The nanobody covers a patch of mixed character on its target: exposed tryptophans and a histidine give it greasy, aromatic ground, while lysines and arginines around them make it strongly basic. The target is a zinc finger CHC2-type domain-containing protein from Bacillota. Every structure and every binding call here comes from computation; nothing has been measured.

Target sequence: MTDVFREVRERVSAQDAARHYGLTFDRRGWALCPFHADKHPSMSFHKGRFRCWVCDVGGDSIDLTARLLGLDAMGAVERLNADFALALPLHRKPTQAEAQQARRRLEVAGAHNAFEEWRSEFINRLNAAFREGHLLLLEDDLDMGRLTDGQAVAIRMHETFEHWSDALMFGTPEEQAQIFRERRAITKWIDKVLNP

Starting nanobody: QVQLVETGGGLVQAGGSLRLSCAASGNFDSDDPMGWFRQAPGKQRELVAAILSNGSAFYADSVKGRFTISRDNTKGSVYLQMNSLKPEDTAVYYCAADDYNDRSGGATYWGRGTQVTVSS

Here is the predicted structure of the unmutated complex.
Amino acid sequence: MTDVFREVRERVSAQDAARHYGLTFDRRGWALCPFHADKHPSMSFHKGRFRCWVCDVGGDSIDLTARLLGLDAMGAVERLNADFALALPLHRKPTQAEAQQARRRLEVAGAHNAFEEWRSEFINRLNAAFREGHLLLLEDDLDMGRLTDGQAVAIRMHETFEHWSDALMFGTPEEQAQIFRERRAITKWIDKVLNP
Amino acid sequence: QVQLVETGGGLVQAGGSLRLSCAASGNFDSDDPMGWFRQAPGKQRELVAAILSNGSAFYADSVKGRFTISRDNTKGSVYLQMNSLKPEDTAVYYCAADDYNDRSGGATYWGRGTQVTVSS
Repeated sequence: MTDVFREVRERVSAQDAARHYGLTFDRRGWALCPFHADKHPSMSFHKGRFRCWVCDVGGDSIDLTARLLGLDAMGAVERLNADFALALPLHRKPTQAEAQQARRRLEVAGAHNAFEEWRSEFINRLNAAFREGHLLLLEDDLDMGRLTDGQAVAIRMHETFEHWSDALMFGTPEEQAQIFRERRAITKWIDKVLNP
Repeated sequence: QVQLVETGGGLVQAGGSLRLSCAASGNFDSDDPMGWFRQAPGKQRELVAAILSNGSAFYADSVKGRFTISRDNTKGSVYLQMNSLKPEDTAVYYCAADDYNDRSGGATYWGRGTQVTVSS
């Protein structure tokens, strides 16, 4: 069975799509980002993918085309197939087995995306709580005998916040999953520091 | 996996200079884009500068002319020279790298960050 998404990604780079759909490039190969009011070319291209460093959108040629033309992913595949004359078999009915496999792939991909979004945001929150404790320890007027509850937690949990952040950033999938399972309890500690 | 470690942060007087360094280790492709972001307490993380392996770079307007990003592709390292520092530059500075080696479409890796504090 032909994976038409993979075929399109491999045969059409994000740069190819960007040039075809009329983005403005400078001589270095950077483009003005069409997704925010860009004054200077902030969109780079590398290994068939794009990234805007200002608004932090990025992806492959399918993602770029979908965003530019207001299409869903399959619509972008159809458009690229036509525009680049790829002659891919997009309109046959899938078998029951193919349909079941596609549903499983979407479910797995959705779960992975949700976890990665959570992981990235939670790392940011842990690092913020870690930084608050560090900043408190640098204050000239810090009085160790008169700490607020938030200051006491920030200092007490300093190494623990670092550990949790390290586990999410560099840990095994099982270590990361354990932090995820405890996320509500960890949030209470973070909030004592950041939202006293 | 890829680990990013920032160094060079600290406390400095307004008008002073600092040089940040970031080393990538693990399965990082030294050809992938790298950059520096910063986040002040209570504010959204913002781009400072990004650089491609060919040396072309993008800078935020707020740092243009004062900051210089550079990289050493053989070491997988990226640097940020910060001159004429202002109190407004006070933030945690994060190294970032895009990993384009993964068949599932790549990922951005972030360092833990290094604190830069500019006193007036």

Binder residues are numbered sequentially along the chain shown, not by an antibody scheme.

In the starting model, three loops share the work. In CDR1, Asp29 and Asp32 form salt bridges with the target's Lys47, while Asp31 makes a backbone hydrogen bond to its His46. In CDR2, Leu52 packs on target Trp30 and Ser44, and Phe58 covers Trp30, His40, Pro41, Ser42 and Val54. In CDR3, Asp98 pairs with target Arg51, and Tyr100 lies on His46, Lys47 and Arg49. Framework residues Phe37 and Leu47 press against target Trp53. This nanobody serves as the parent sequence at the outset.

## Round 1: Tyr100Trp

This change enlarges an aromatic side chain in CDR3. All told, the Tyr100Trp variant is predicted to bind the target more weakly, so the parent sequence stays. Tyr100 packs on target His46, Lys47 and Arg49; Trp100 keeps His46 and Arg49 but loses Lys47, and nearby Asp32 loses its hydrogen bond to His46. The bulkier indole probably fits less well here.

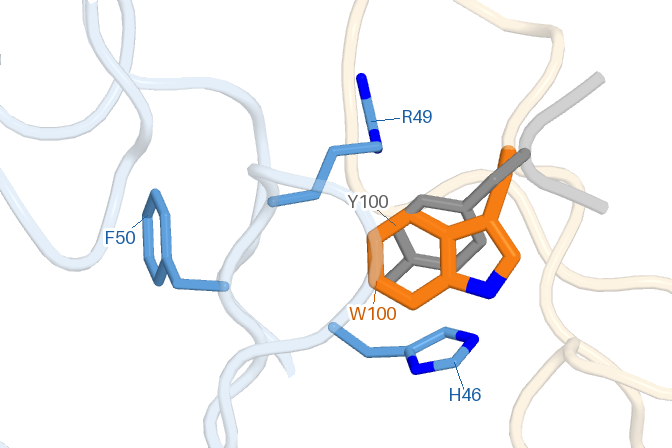
Tyr100 (gray) and Trp100 (orange) near target residues His46, Arg49 and Phe50 (blue), with the old binder laid onto the new pose. These views use one predicted model apiece and draw its polar contacts as dashes; only those that persist from model to model count as bonds in the text.

## Round 2: Leu52Lys

Here a greasy CDR2 side chain becomes a charged one. In simulations of the complex, the Leu52Lys variant is predicted to bind far less favorably than the parent sequence, which is kept. Leu52 packs on target Trp30 and Ser44, whereas the model cannot place Lys52 with confidence. A likely reason is that a positive charge sits poorly in a nonpolar contact with Trp30.

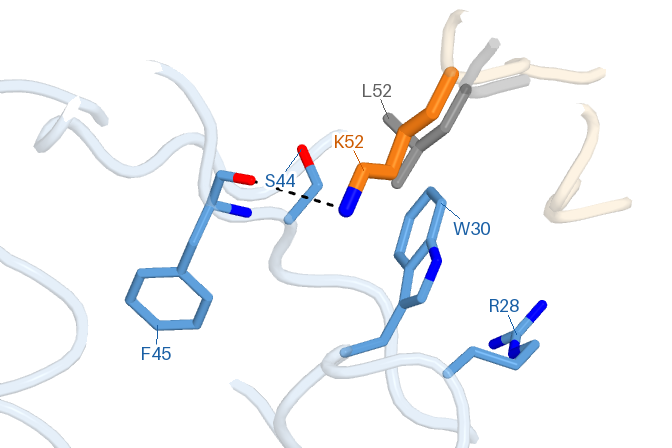
Leu52Lys, with target residues Arg28, Trp30, Ser44 and Phe45.

## Round 3: Leu52Phe

The same CDR2 position now receives a side chain that is still nonpolar, but larger and aromatic. Leu52Phe is expected to weaken binding greatly, and the parent sequence stands. Leucine's packing on target Trp30 and Ser44 again gives way to an uncertain placement. Since greasiness is preserved, size is the likelier problem this time.

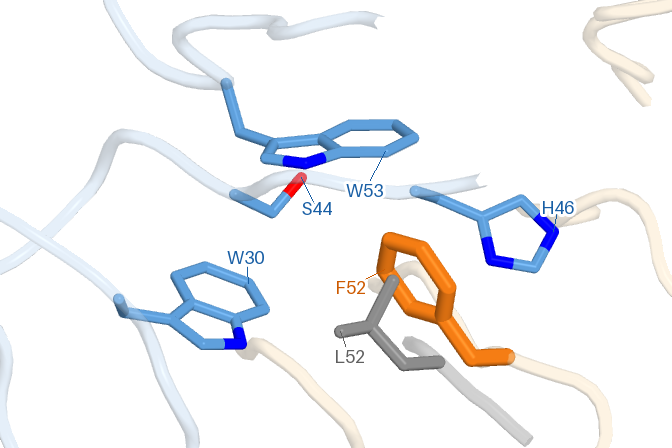
Leu52Phe, with target residues Trp30, Ser44, His46 and Trp53.

## Round 4: Asp32Glu with Gly105Pro

One change lengthens an acid in CDR1; the other puts proline in CDR3. Scored computationally, Asp32Glu with Gly105Pro earns a neutral verdict, and neither is carried forward. Asp32 bonds to target His46 and Lys47, but Glu32 scarcely meets either. Gly105 has only a faint contact with Arg49, and Pro105 has none that lasts. Asp31 gains a salt bridge with Lys47, which may compensate by keeping an acid beside that lysine.

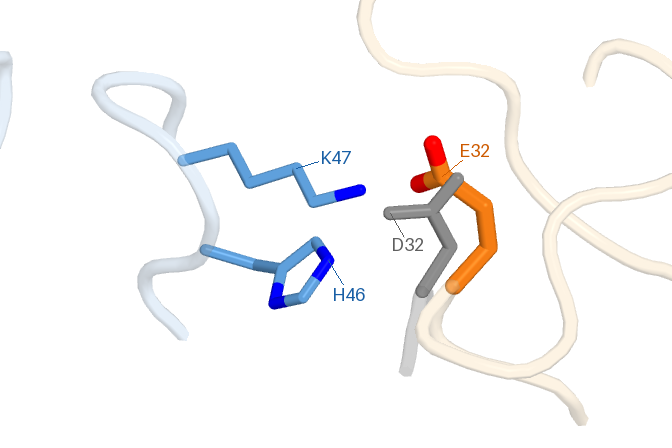
Asp32Glu, with target residues His46 and Lys47.

## Round 5: Ala107Ile

A small CDR3 side chain grows into a branched, greasy one. Entry for Ala107Ile: relative to the parent sequence, predicted binding improves, and the change is carried forward. Ala107 has no steady target contact; Ile107 packs on Arg51 and Trp53. Asp31 also takes over the salt bridge to Lys47 as Asp32 lets go of it, and Asp102 gains a backbone hydrogen bond to Arg49. The added nonpolar surface against Trp53 plausibly explains the gain.

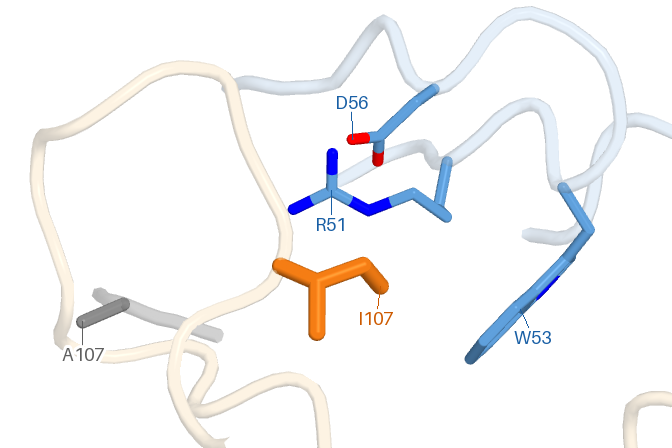
Ala107Ile, with target residues Arg51, Trp53 and Asp56, and the old binder laid onto the new pose.

## Round 6: Phe58Trp with Tyr109Phe

Phe58 in CDR2 becomes a larger aromatic, while Tyr109 in CDR3 loses its hydroxyl. On the matter of Phe58Trp with Tyr109Phe, binding is predicted to suffer, so both are dropped. Trp58 still packs on target Trp30, Ser42 and Val54, but no longer on His40 and Pro41. Tyr109's faint touch on Ser120 and Asn124 disappears. Tryptophan's bulk may be the trouble, though the pair cannot be separated.

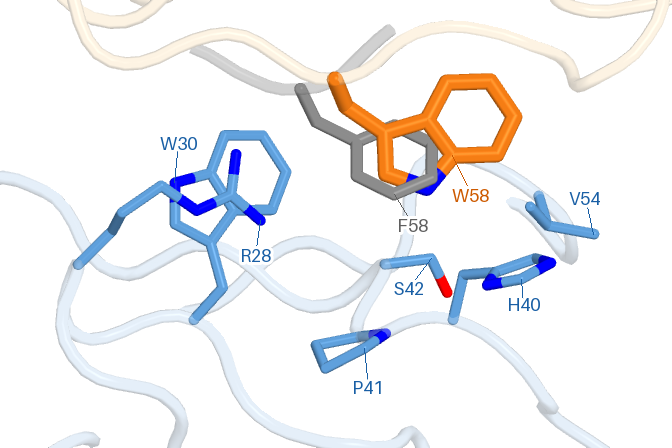
Phe58Trp, with target residues Arg28, Trp30, His40, Pro41, Ser42 and Val54.

## Round 7: Asp29Ser

This change removes a negative charge from CDR1. All told, the Asp29Ser variant is predicted to bind the target no differently, and the parent sequence is retained. Asp29 forms a salt bridge with target Lys47, which Ser29 hardly reaches. Asp31 still pairs with that lysine and now packs on His46 as well, so one acid may be enough there.

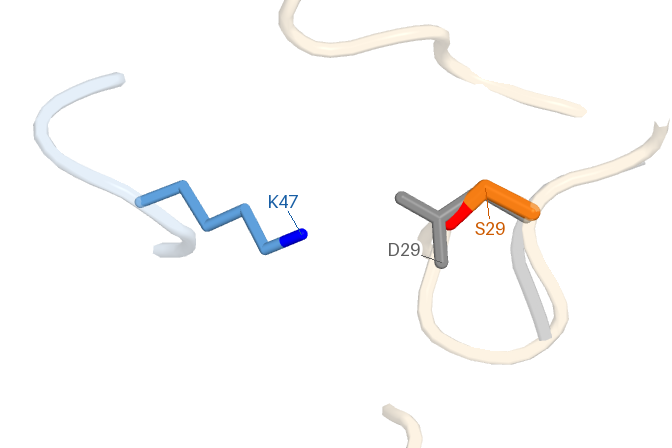
Asp29Ser, with target residue Lys47.

## Round 8: Ile107Asn

The isoleucine in CDR3 is exchanged for a polar side chain. In simulations of the complex, the Ile107Asn variant is predicted to bind less favorably than the parent sequence, and Ile107 stays. Its packing on target Arg51 and Trp53 vanishes, with nothing steady in its place. Hydrogen bonds from Asp61 to His40 and from Asp102 to Arg49 go too. Asparagine probably offers too little nonpolar surface for this spot.

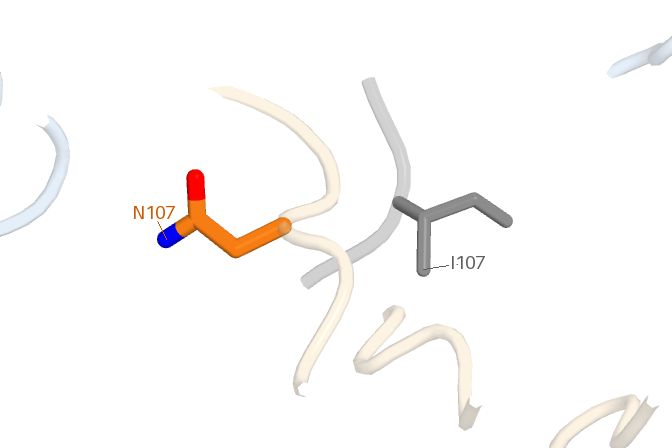
Ile107Asn, with the old binder laid onto the new pose; no target residue is close enough to be drawn.

## Round 9: Phe58Tyr with Gly105Glu

Phe58 in CDR2 gains a hydroxyl, and Gly105 in CDR3 gains an acidic side chain. Phe58Tyr with Gly105Glu is expected to leave binding as is, so neither is kept. Tyr58 preserves all five of phenylalanine's contacts: Trp30, His40, Pro41, Ser42 and Val54. Position 105 keeps its backbone bond to target Arg51, but trades one with Gly58 for a salt bridge with Arg67. That exchange may roughly balance.

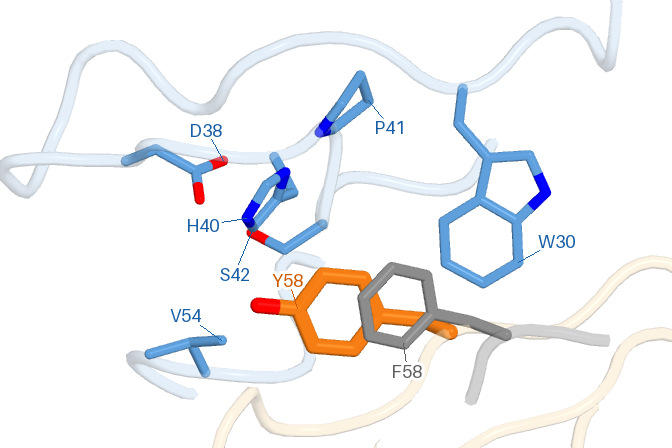
Phe58Tyr, with target residues Trp30, Asp38, His40, Pro41, Ser42 and Val54.

## Round 10: Met34Gln with Gly35Tyr

Both positions lie at the end of CDR1, where each only grazes target Trp53. Scored computationally, Met34Gln with Gly35Tyr draws a verdict of heavy loss, and the parent sequence remains. Neither new side chain can be placed reliably. Such slight original contacts do not explain so large an effect; a polar group and a bulky ring may instead disturb the binder itself.

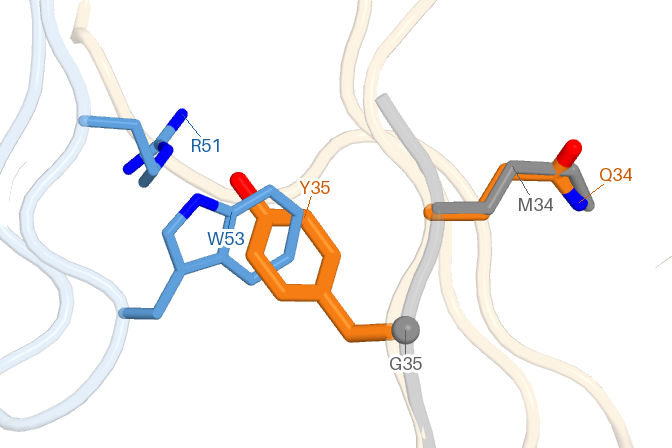
Met34Gln and Gly35Tyr, with target residues Arg51 and Trp53, laid onto the earlier design's pose.

## Round 11: Met34Ile with Leu52Phe

A conservative swap in CDR1 joins the phenylalanine already tried in CDR2. Entry for Met34Ile with Leu52Phe: relative to the parent sequence, predicted binding deteriorates sharply, and both are rejected. Neither residue finds a dependable position, and Leu52's packing on target Trp30 and Ser44 is lost. Leu52Phe fared just as badly alone, so its size may suffice as the cause; Met34Ile stays unjudged.

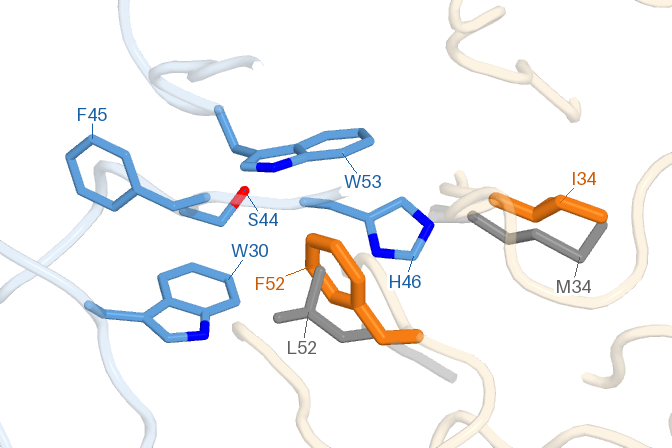
Met34Ile and Leu52Phe, with target residues Trp30, Ser44, Phe45, His46 and Trp53.

## Round 12: Leu52Tyr

Position 52 in CDR2 takes a ring with a hydroxyl. On the matter of Leu52Tyr, binding is predicted to suffer badly, and Leu52 is kept. Its contacts with target Trp30 and Ser44 are replaced by no trustworthy placement. As with phenylalanine, the ring is probably too large.

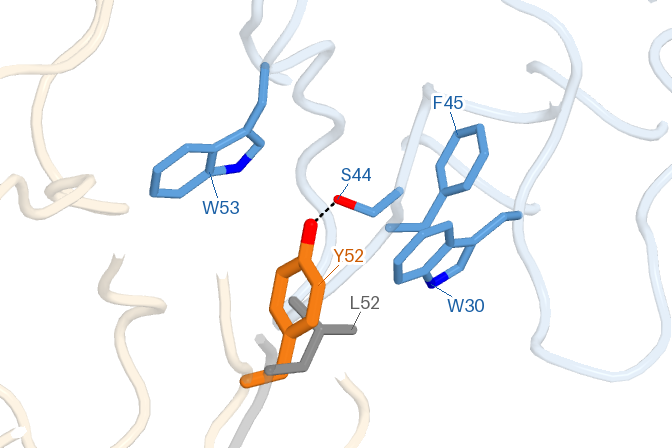
Leu52Tyr, with target residues Trp30, Ser44, Phe45 and Trp53.

## Round 13: Asp31Tyr

An acid in CDR1 becomes a large, neutral aromatic. All told, the Asp31Tyr variant is predicted to bind the target far more weakly, leaving the parent sequence in place. Asp31 makes a salt bridge with target Lys47, packs on it, and forms a backbone hydrogen bond to His46; Tyr31 cannot be positioned confidently. Lost charge and added bulk may both contribute.

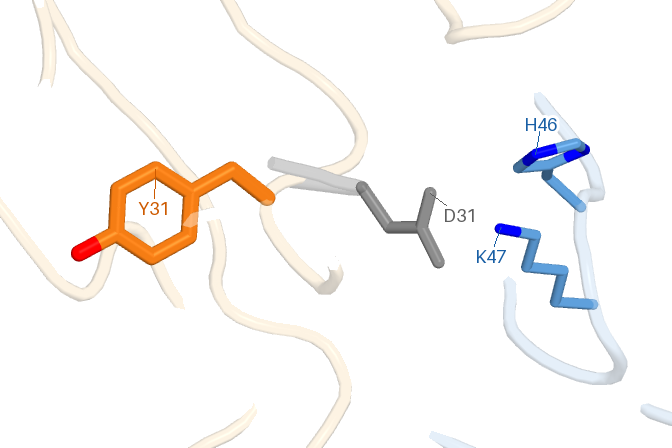
Asp31Tyr, with target residues His46 and Lys47.

## Round 14: Arg103Ser

This change takes a positive charge out of CDR3. In simulations of the complex, the Arg103Ser variant is predicted to bind as favorably as the parent sequence, which is retained. Arg103 sits near target Arg9, like charge facing like; Ser103 has only a passing contact with Arg49. Any relief from repulsion is apparently too small to matter.

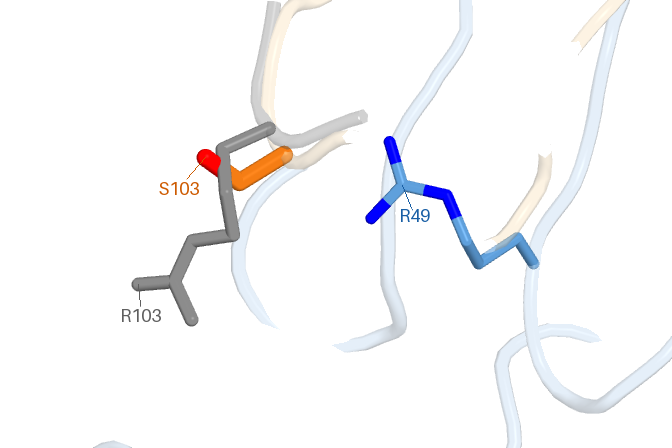
Arg103Ser, with target residue Arg49 and the old binder laid onto the new pose.

## Round 15: Ser53Phe with Ile107Trp

Two larger aromatics enter, one in CDR2 and one in CDR3. Ser53Phe with Ile107Trp is expected to weaken binding greatly, and neither is adopted. Ser53 merely brushes target His46, while Ile107 packs on Arg51 and Trp53; neither replacement settles into a reliable position. Excess bulk is a plausible cause, but the pair leaves open which residue is responsible.

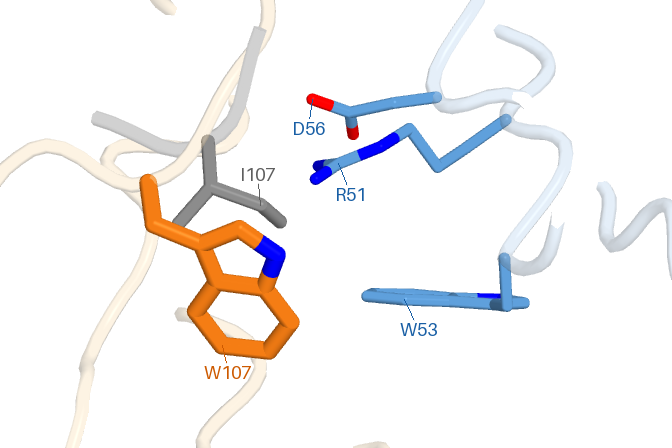
Ile107Trp, with target residues Arg51, Trp53 and Asp56.

## Round 16: Thr108Asp

A neutral CDR3 residue becomes acidic. Scored computationally, Thr108Asp receives a verdict of loss, and Thr108 stays. Its backbone hydrogen bond to target Asn124 disappears, as do Asp61's bond to His40 and Gly105's backbone pairing with Gly58. The contacts show what is lost, but not why an acid here would cause it.

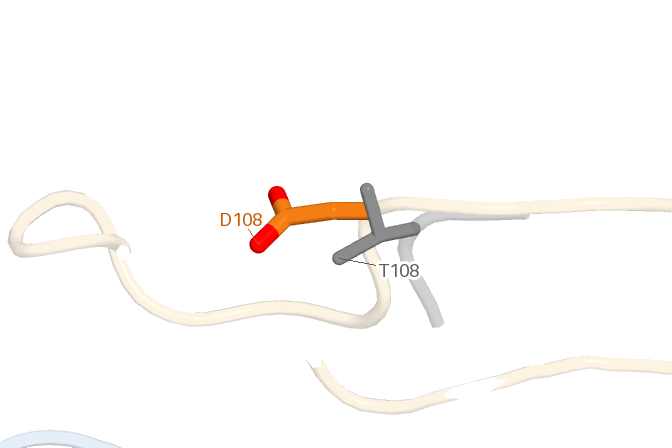
Thr108Asp; no target residue is close enough to be drawn.

## Round 17: Tyr100Pro

The CDR3 tyrosine gives way to a compact, nonpolar ring. Entry for Tyr100Pro: relative to the parent sequence, predicted binding improves, and the change joins Ala107Ile. Tyr100 packs on target Lys47 and Arg49; Pro100 packs on His46 and Lys47, and the backbone hydrogen bond to Arg49 survives. Arg103 now packs on Arg9, though Asp31 loses its salt bridge with Lys47. A smaller side chain may simply suit this spot better.

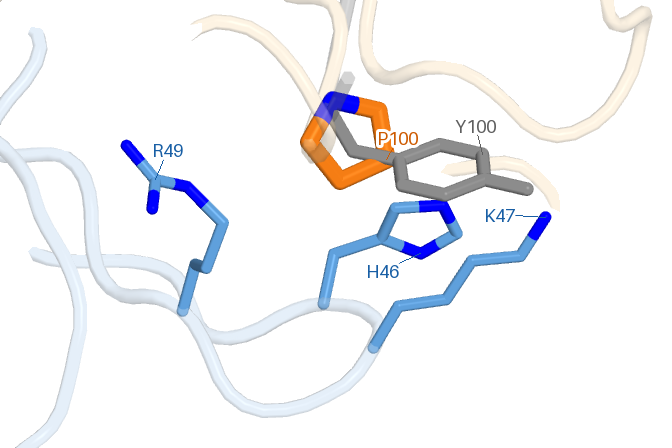
Tyr100Pro, with target residues His46, Lys47 and Arg49.

## Round 18: Phe58His with Gly106Arg

CDR2 receives a smaller, more polar aromatic, and CDR3 a long basic side chain. On the matter of Phe58His with Gly106Arg, binding is predicted to improve, and both are carried forward. Phe58 packs on target Trp30, His40, Pro41, Ser42 and Val54. His58 keeps Trp30, His40 and Ser42, and its side chain adds a hydrogen bond to the backbone of Pro41. Arg106 retains glycine's backbone bond to Arg51, while Ile107 gains contacts with Asp56. Histidine's mix of aromatic and polar character may help, but the two changes were never separated.

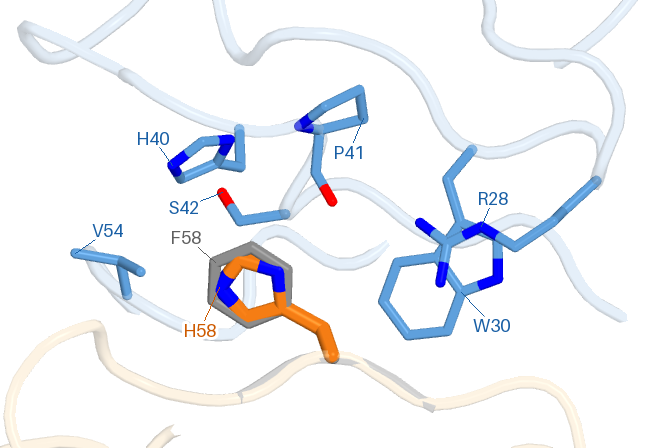
Phe58His, with target residues Arg28, Trp30, His40, Pro41, Ser42 and Val54, and the old binder laid onto the new pose.

## The final design

The last parent sequence is the best of the run, carrying Phe58His, Tyr100Pro, Gly106Arg and Ala107Ile. It is predicted to bind far more strongly than the starting nanobody.

Final nanobody: QVQLVETGGGLVQAGGSLRLSCAASGNFDSDDPMGWFRQAPGKQRELVAAILSNGSAHYADSVKGRFTISRDNTKGSVYLQMNSLKPEDTAVYYCAADDPNDRSGRITYWGRGTQVTVSS

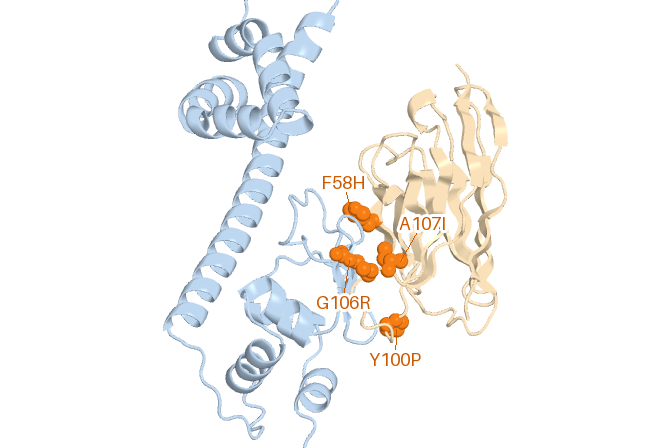
The whole final complex, with the target pale blue, the binder pale orange and the side chains that differ from the start as orange spheres.

## What this target wants from a binder

The predictions favor a leucine at position 52, against target Trp30 and Ser44: lysine, phenylalanine and tyrosine are all predicted to do far worse there. At 107 they favor a medium-sized, greasy side chain against Arg51 and Trp53. Isoleucine outdoes both alanine and asparagine, while tryptophan was tried only alongside another change.

Position 58 favors an aromatic that also tolerates polarity. Tyrosine holds level and histidine accompanies a predicted gain, whereas tryptophan accompanies a predicted loss, each with a partner change that clouds the credit. At 100, compact proline is preferred to tyrosine, and tryptophan did worse than tyrosine in the starting background.

Near the basic Lys47, acids in CDR1 make sensible partners, but no single salt bridge looks decisive: Asp29 can become serine at no predicted cost. Asp31 is less forgiving, at least toward tyrosine. Position 103 accepts arginine or serine, and Thr108 is better not made acidic. The predictions also advise against altering Met34 and Gly35 together, even though they hardly touch the target.